Swaps in a nanobody against a HamA domain protein

The starting design is a 113-residue nanobody modelled against the anti-bacteriophage protein A/HamA C-terminal domain-containing protein of a Chloroflexota bacterium. All structures and binding outcomes here are predicted rather than measured.

Target: MARTTIPGAAVERLAHHLFDGTAREPMADELAVWLTRSPRFRAFVEAHRDKIRKKLRGATDAEARRDVRAELGAAHLLLADRRIDLAFEAYGSGKVGPDFTVSFRGERSFNLEVTRSRRAPEALADGGPLLPKLRQLPPSVPNALLVAIEAGGAEEFDVAALTRALRARADARDEEFLASRGFDGTRGFYQRYLRLGAVLVWCESATGGERASLWTNASARTPVPERAARACLLRLRDG

Starting design: DVQLQASGGGSVQAGGSLRLSCVASQNILNFRVLGWYRQVPGSQRERVALIGKDVSHYAGSVEGRFTISRDNAKNSIYLQMNNLKPEDSAVYYCRAVTRPGYWGQGTQVTVSS

Predicted starting complex, target first:
């Protein structure tokens, strides 16, 4: 009988490294399952183990740990497609930059920033998780956001309605609103908005049947390649 | 709240076998990951085996000897323990991994030399 016990031992050593030998995080057990299931995800985590350990050490409360979980969960799902490669924090540890750089076949690579929705969808009026991330997008590269919604969270996050509402406020020159969100008027808002190529919404299901959607910005200066975005969408839906 | 009840423990000689059962109060399809854990007095609980959608993970100390399985129709997971050793003696617990705090009552396993 061929022996495959090495994957179990490798998973245990990796988990021990990531969590400093501390045993009891629910995330550590969930991660062990992901690592056992996916050789590509396991290779990704092994290659970046020191960065991931550092992020976990810095995640001192439950919300910060859940943010790291969302990033790793996204990587786990995306790497199920052998055509997708991920670079993790390619701009360097401790630097402002995307969580991932996504490569898909010969398409232009794009940045993917994962953000977790922590609140109900009333954020349509106040920008939700989108606005803080817009201010961070680098120019001249394709940029995408992944909004992760945990099981039991908001049922739906309508990106099209949200972006329409934000543009309406900017077009109406709502200076107080824009300034309160860190934008220099309508021009400042659009300077950042045009850097956003796509938004993926990933709705995690308790039973493992994920729901996902893709919104693309028709006005983006540097669009995310459509085939690459759709490949990501498919992986998020297949959970 | 979710109640998980472990049973099937007992005393057995080294080299023997036991099968543990864990019944959930709600549909176990509501949980991405379920697992078995064990605790020796004075120590932290340790992970023994996990079962997800289509894969199982085992601690190195039990790999090859223990098998986790599930029966969705009976709302149950199981742990088949073969070739038991004295160091396997512990209270065994089951839980749904996705949220902390859902521990059932444990079941004692005692393995004699």
């Amino acid at each position: 009988m061929a022996r495959t016990t090495i994957p179990g031992a490798a998973v245990e050593r990796l988990a021990h490294h990531l969590f400093d030998g501390t045993a009891r995080e629910p995330m550590a057990d969930e991660l062990a399952v992901w690592l056992t299931r996916s050789p590509r995800f396991r290779a990704f985590v092994e290659a970046h183990r020191d960065k991931i350990r550092k992020k976990l050490r810095g995640a001192t409360d439950a919300e910060a740990r859940r943010d790291v979980r969302a990033e790793l969960g996204a990587a786990h799902l995306l790497l199920a497609d052998r055509r997708i490669d991920l670079a993790f924090e390619a701009y360097g540890s401790g630097k402002v930059g995307p969580d991932f750089t996504v490569s898909f076949r010969g398409e232009r690579s794009f940045n993917l920033e994962v953000t977790r929705s922590r609140r109900a969808p009333e954020a349509l009026a106040d920008g939700g998780p989108l606005l803080p991330k817009l201010r961070q997008l680098p120019p001249s590269v394709p940029n995408a956001l992944l909004v992760a919604i945990e099981a039991g969270g908001a049922e739906e996050f309508d990106v099209a309605a949200l972006t329409r509402a934000l543009r309406a406020r900017a077009d109406a020159r709502d200076e107080e609103f824009l300034a309160s969100r860190g934008f220099d008027g309508t021009r400042g808002f659009y300077q950042r908005y045009l850097r956003l190529g796509a938004v993926l919404v990933w709705c995690e299901s308790a039973t493992g049947g994920e729901r996902a959607s893709l919104w693309t910005n028709a006005s983006a200066r540097t669009p995310v390649p459509e085939r690459a975005a759709r490949a990501c969408l498919l992986r998020l839906r297949d959970g | 709240d979710v109640q998980l009840q472990a049973s099937g423990g007992g005393s057995v000689q080294a080299g023997g076998s036991l099968r543990l059962s864990c019944v959930a109060s709600q549909n176990i399809l509501n949980f991405r990951v379920l697992g078995w854990y064990r605790q020796v007095p004075g120590s932290q609980r340790e992970r023994v085996a996990l079962i997800g959608k289509d894969v199982s993970h085992y601690a190195g100390s039990v790999e090859g000897r223990f098998t986790i399985s599930r029966d969705n129709a009976k709302n149950s997971i199981y742990l088949q323990m073969n070739n038991l050793k004295p160091e396997d003696s512990a209270v065994y617990y089951c839980r749904a991994v996705t949220r902390p705090g859902y521990w059932g009552q444990g079941t004692q396993v005692t393995v004699s030399s």

Numbering runs sequentially along each chain, not by an antibody scheme, and residues are the binder's unless marked as the target's. The binder sits on the target helix carrying D29, V33, T36 and R37. Binder V33, L50, V55 and V97 pack along it, framework residues Y37 and R47 make polar bonds to target D29, and R32 reaches target E204 and E210.

The first mutant is L50→K/D54→Y, in CDR2. L50 rests on target D29 and V33, and D54 forms a salt bridge with target R37. The pair is predicted to strongly disfavor binding. No reliable pose emerges. Burying a lysine or losing the bridge could each be responsible.

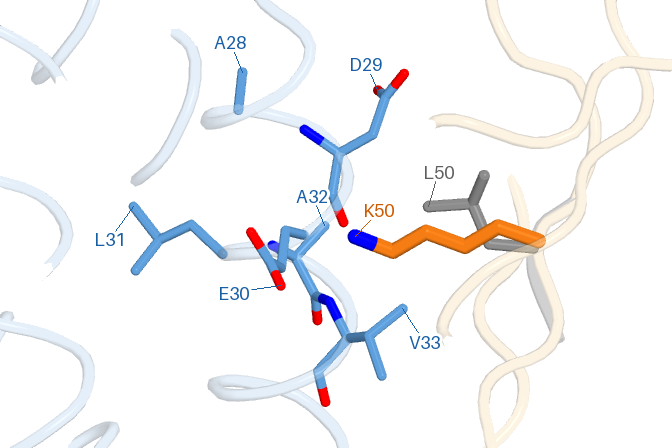
L50→K overlaid on the starting pose near target D29 and V33, with the old side chain gray, the new one orange and target residues blue. Each close-up shows one of several predicted models, with close polar atoms joined by dashes; only those that persist from model to model count as bonds in the text.

R99→W replaces a CDR3 arginine that has no steady partner. Following this swap, the binder is expected to bind far less tightly. It cannot be placed with confidence, and the starting contacts do not explain why.

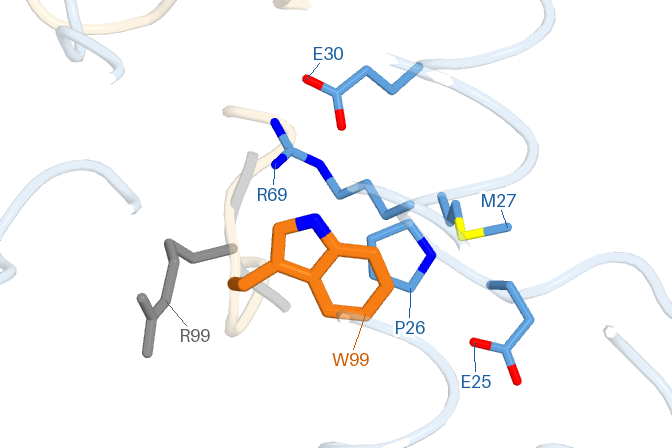
R99→W overlaid on the starting pose near target P26, M27 and R69.

H57→N/A59→H alters CDR2. H57 packs against target V11, E12, A32 and T36 and hydrogen-bonds to E12 and T36, while A59 grazes target E12. As modelled, this mutant may well bind less tightly than the starting design. N57 keeps only the bond to target T36, and H59 remains peripheral. Lost ring packing is a plausible cause, though the swaps are not separated.

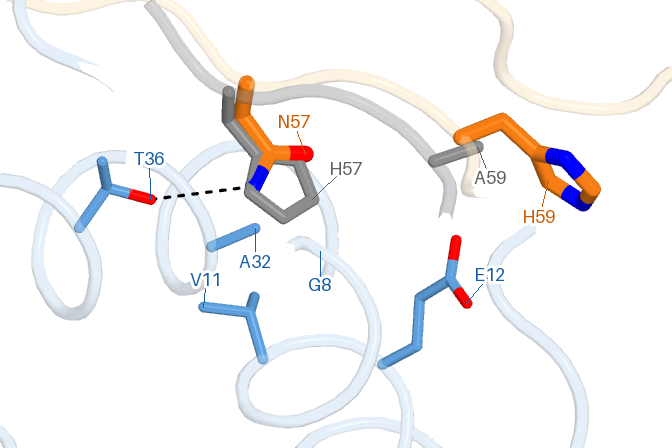
H57→N/A59→H beside target V11, E12, A32 and T36.

H57→F exchanges the same histidine, with its packing and hydrogen bonds, for a nonpolar ring. With it, the modelled binder holds the target more firmly, and this becomes the current lead. F57 lies against target G8, V11, E12 and A32. R95 gains a salt bridge to target D29 and R99 meets target R66, while R47 loses its bridge to target E12. This largely nonpolar patch seems to value aromatic packing over hydrogen bonds.

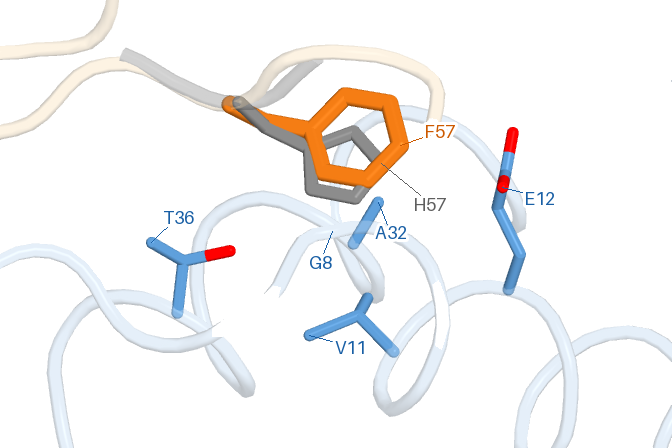
H57→F among target G8, V11, E12 and A32.

R99→W returns on the current lead, where R99 bridges to target E150 and lies against the like-charged target R66. The swap is predicted to disfavor binding. W99 covers target P26, M27 and R66, while R32 trades target S205 and E210 for W202. The added packing apparently does not repay the lost polar contacts.

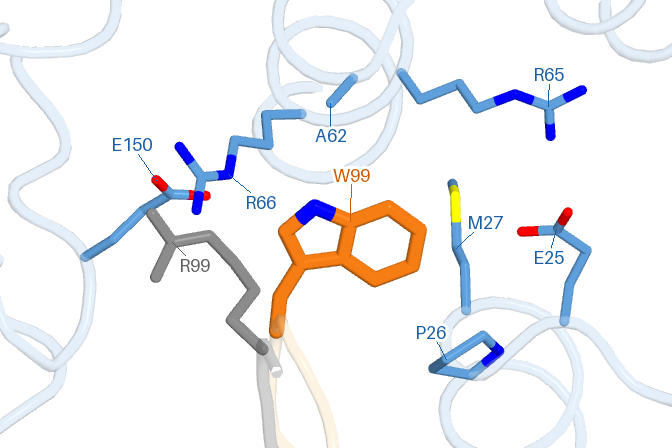
R99→W with target P26, M27, R66 and E150.

V33→F/R99→N changes that arginine along with a CDR1 valine nestled against target E30 and V33. Following both swaps, binding is expected to be much weaker. There is no dependable pose. Phenylalanine may crowd the helix, and asparagine cannot keep the salt bridge, but neither effect is isolated.

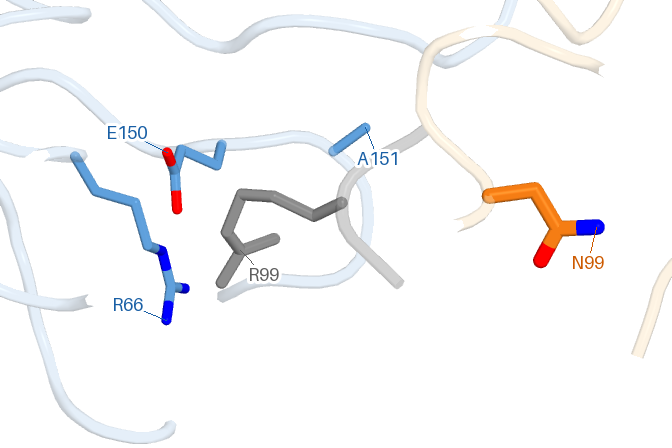
R99→N overlaid on the current lead's pose near target R66 and E150.

In N30→H/V55→A, the old N30 skims target A206 and T207, and V55 packs against target T36 and R37. By prediction, this mutant may well bind as tightly as the current lead, and it is not kept. H30 stays marginal and A55 retains target R37, while R95 and R99 lose target D29 and R66 respectively. Both swapped positions appear to have some tolerance.

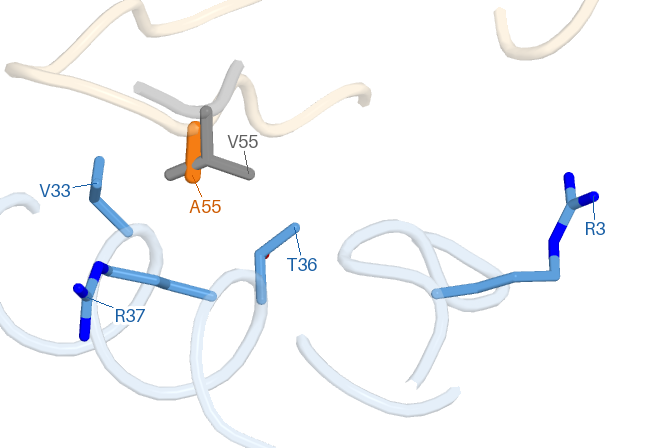
V55→A beside target V33, T36 and R37.

D54→T replaces the aspartate that lies against target R37 and pairs with its charge. With threonine, the modelled binder holds the target far less firmly. No trustworthy pose results. A neutral side chain cannot form the salt bridge, which suggests that this pairing is an anchor.

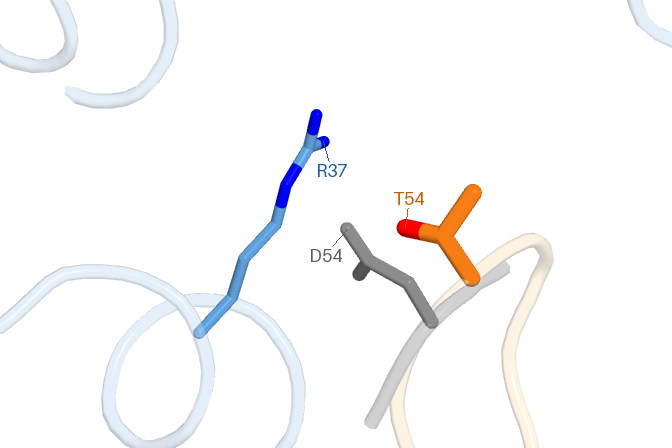
D54→T beside target R37.

V33→H puts a polar ring where valine meets target E30 and V33. This CDR1 swap is predicted to disfavor binding heavily. The binder finds no convincing placement. As with the mutant containing F33, the site probably lacks room for a ring.

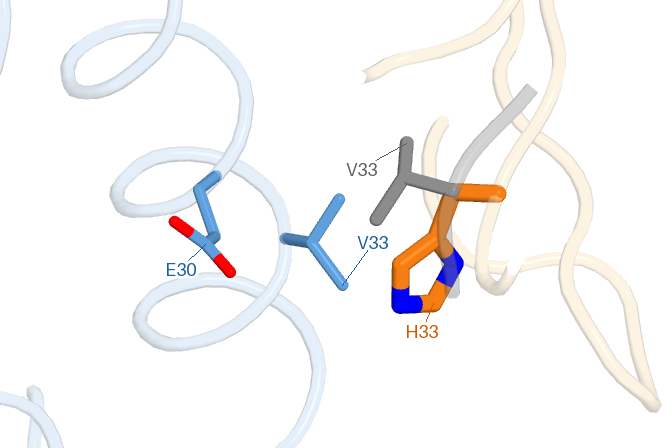
Binder V33→H beside target E30 and V33.

S56→A/T98→M changes two residues that only brush the target, at its T36 and P26 respectively. Following these swaps, the binder is expected to bind more tightly, and both enter the current lead. A56 remains marginal and M98 has no steady contact. Elsewhere, R32 settles against target E30 and leaves target S205 and E210, V33 reaches target D29, and R95 bonds to the backbone of target R24. The benefit looks indirect, perhaps through loop shape.

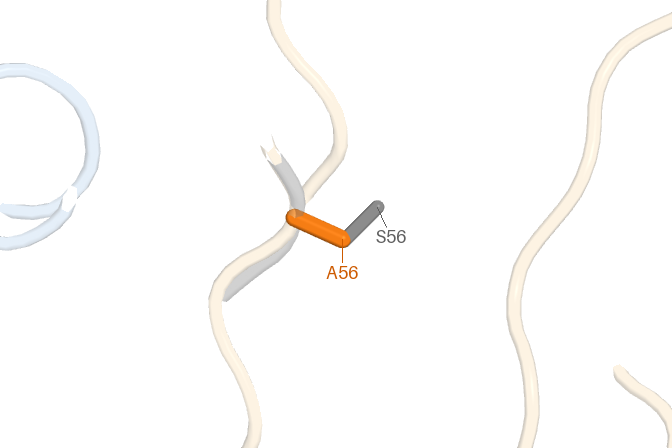
S56→A, with no target residue close enough to draw.

G52→A adds a methyl group where glycine scarcely meets target V33. Taken alone, it may well bind far less tightly than the current lead, according to the prediction. A52 presses on target V33, and R47, I51 and Y58 pick up target A32, M1 and R3 respectively. These added contacts do not explain the loss.

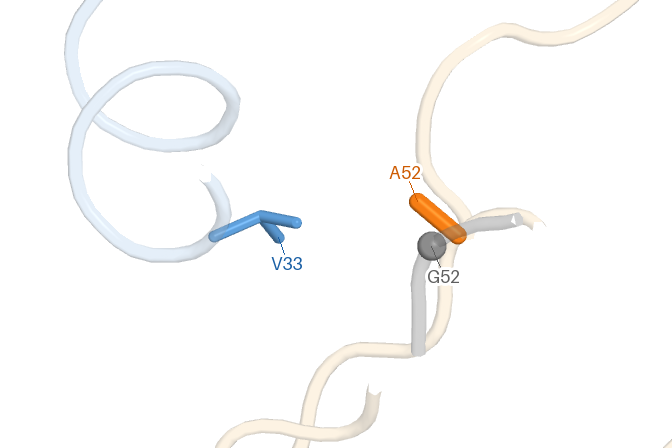
G52→A beside target V33.

F57→L exchanges the ring, now resting on target G8 and V11, for a branched side chain. With leucine, the computed hold is much weaker. The pose shifts, L57 meets target P7, A32 and V33, and R32 loses target E30. Hydrophobicity alone seems insufficient, and a flat ring may be what seats the binder here.

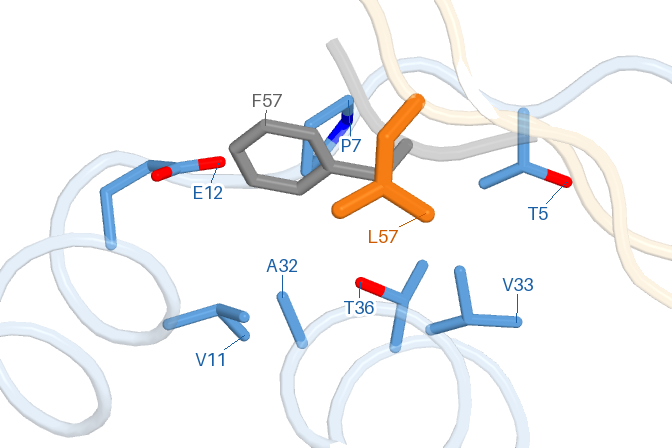
F57→L among target P7, V11, A32 and V33.

Y58→E replaces a tyrosine in glancing contact with target G8. The swap is predicted to strongly disfavor binding. E58 gains a salt bridge to target R3, but R32, V33 and R95 lose their recently gained contacts with target E30, D29 and R24. The peripheral bridge may draw the binder off its central contacts.

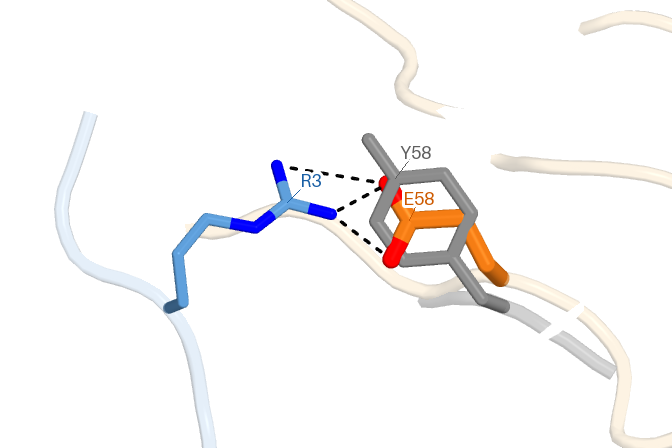
Y58→E beside target R3.

P100→D changes a CDR3 proline that grazes target P26. Following this swap, tighter binding is expected, and D100 joins the current lead. It only brushes target P26 and R66, while Y37 gains a hydrogen bond to the backbone of target A23. Negative charge near target R66 or a freer loop could help, though D100 forms no salt bridge.

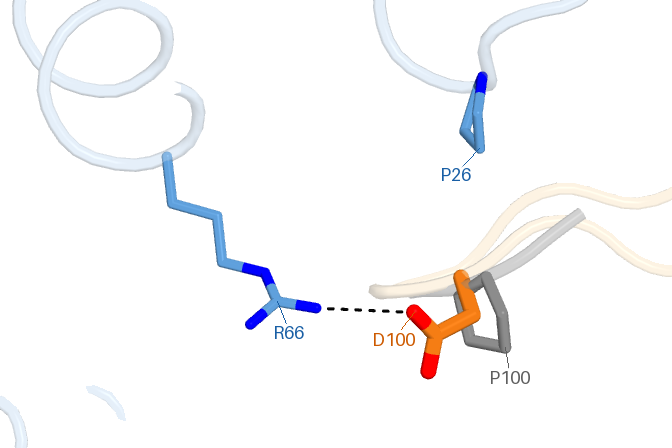
P100→D near target P26 and R66.

A56→S restores serine where alanine skims target T36. On its own, it may well match the current lead in predicted binding, and A56 stays. S56 is equally peripheral, and Y37 loses its bond to target A23. This suggests that T98→M supplied most of the earlier paired gain.

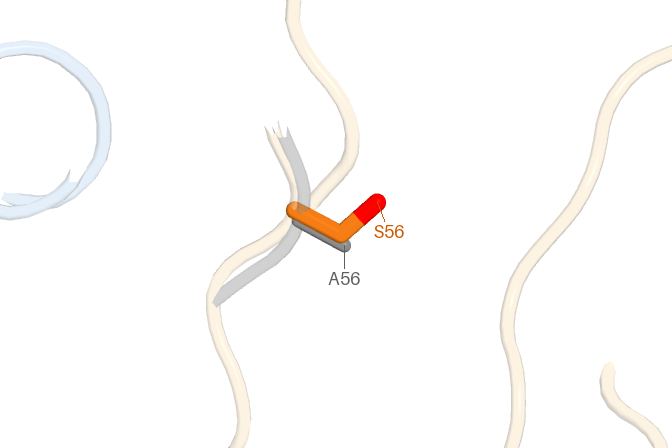
A56→S, with no target residue within drawing range.

R99→T/D100→P removes two charges. R99 now bridges to target E63 and E150 and leans on target R66, while D100 makes only light contact. With both swaps, the modelled binder holds the target less firmly. T99 and P100 hardly reach the surface, and R32 leaves target E30 for E210. The lost bridges may matter, but undoing P100→D could itself account for the drop.

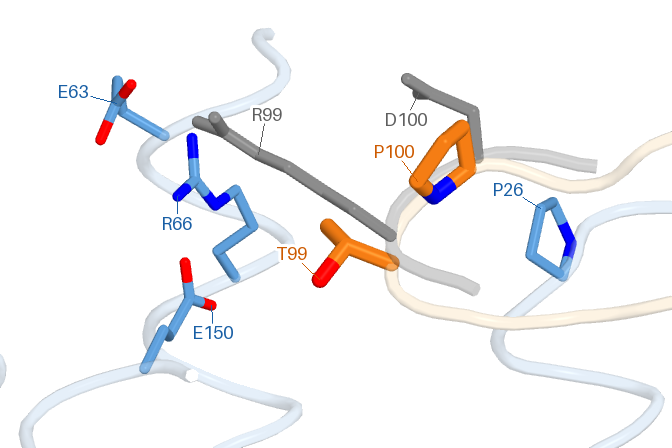
R99→T/D100→P with target P26, E63, R66 and E150.

G52→S revisits the glycine at the edge of target V33. The swap has a neutral predicted influence on binding and is not carried forward. S52 and V55 pack against target V33, Q44 bonds to target R24 and K53 to the backbone of target G239, and Y37 loses target A23. Since serine fits, size alone cannot explain the alanine result.

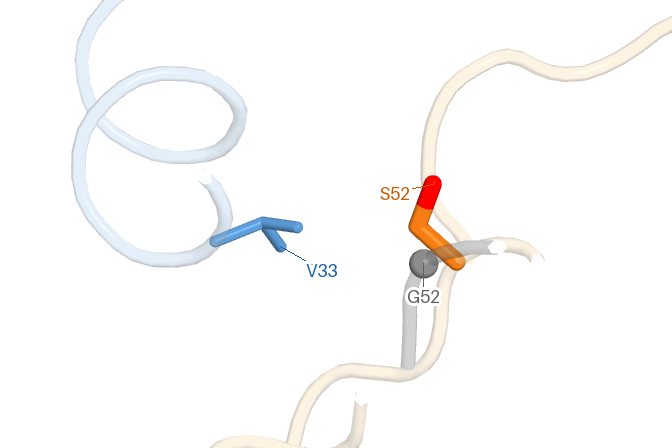
G52→S beside target V33.

The best design overall carries S56→A/H57→F/T98→M/P100→D. Its interface is confidently modelled, and it is predicted to bind far better than the start.

Final design: DVQLQASGGGSVQAGGSLRLSCVASQNILNFRVLGWYRQVPGSQRERVALIGKDVAFYAGSVEGRFTISRDNAKNSIYLQMNNLKPEDSAVYYCRAVMRDGYWGQGTQVTVSS

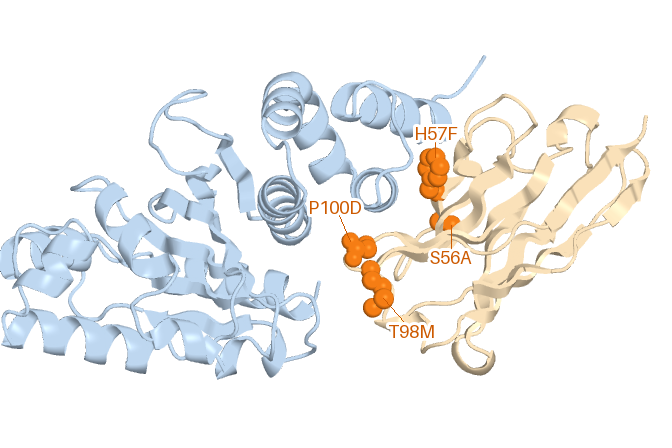
The final complex, with the target pale blue, the binder pale orange and the changed side chains as orange spheres.

The predictions favor compact nonpolar side chains along the target helix from D29 to R37, supplied by binder V33, L50, V55 and V97, plus an aromatic ring at 57, best as phenylalanine, against target G8 and V11. Around this core they favor complementary polar groups: D54 for target R37, Y37, R47 and R95 for target D29, R32 for target E30 and E204, and R99 for target E63 and E150. M98 and D100 seem to help with little direct contact, while positions 30, 55 and 56 tolerate the swaps tried.

The predictions argue against a ring at 33, losing the acid at 54, leucine at 57, glutamate at 58 and tryptophan at 99. Position 52 accepts glycine or serine but not alanine. A new contact at the edge does not appear worth disturbing those on the central helix.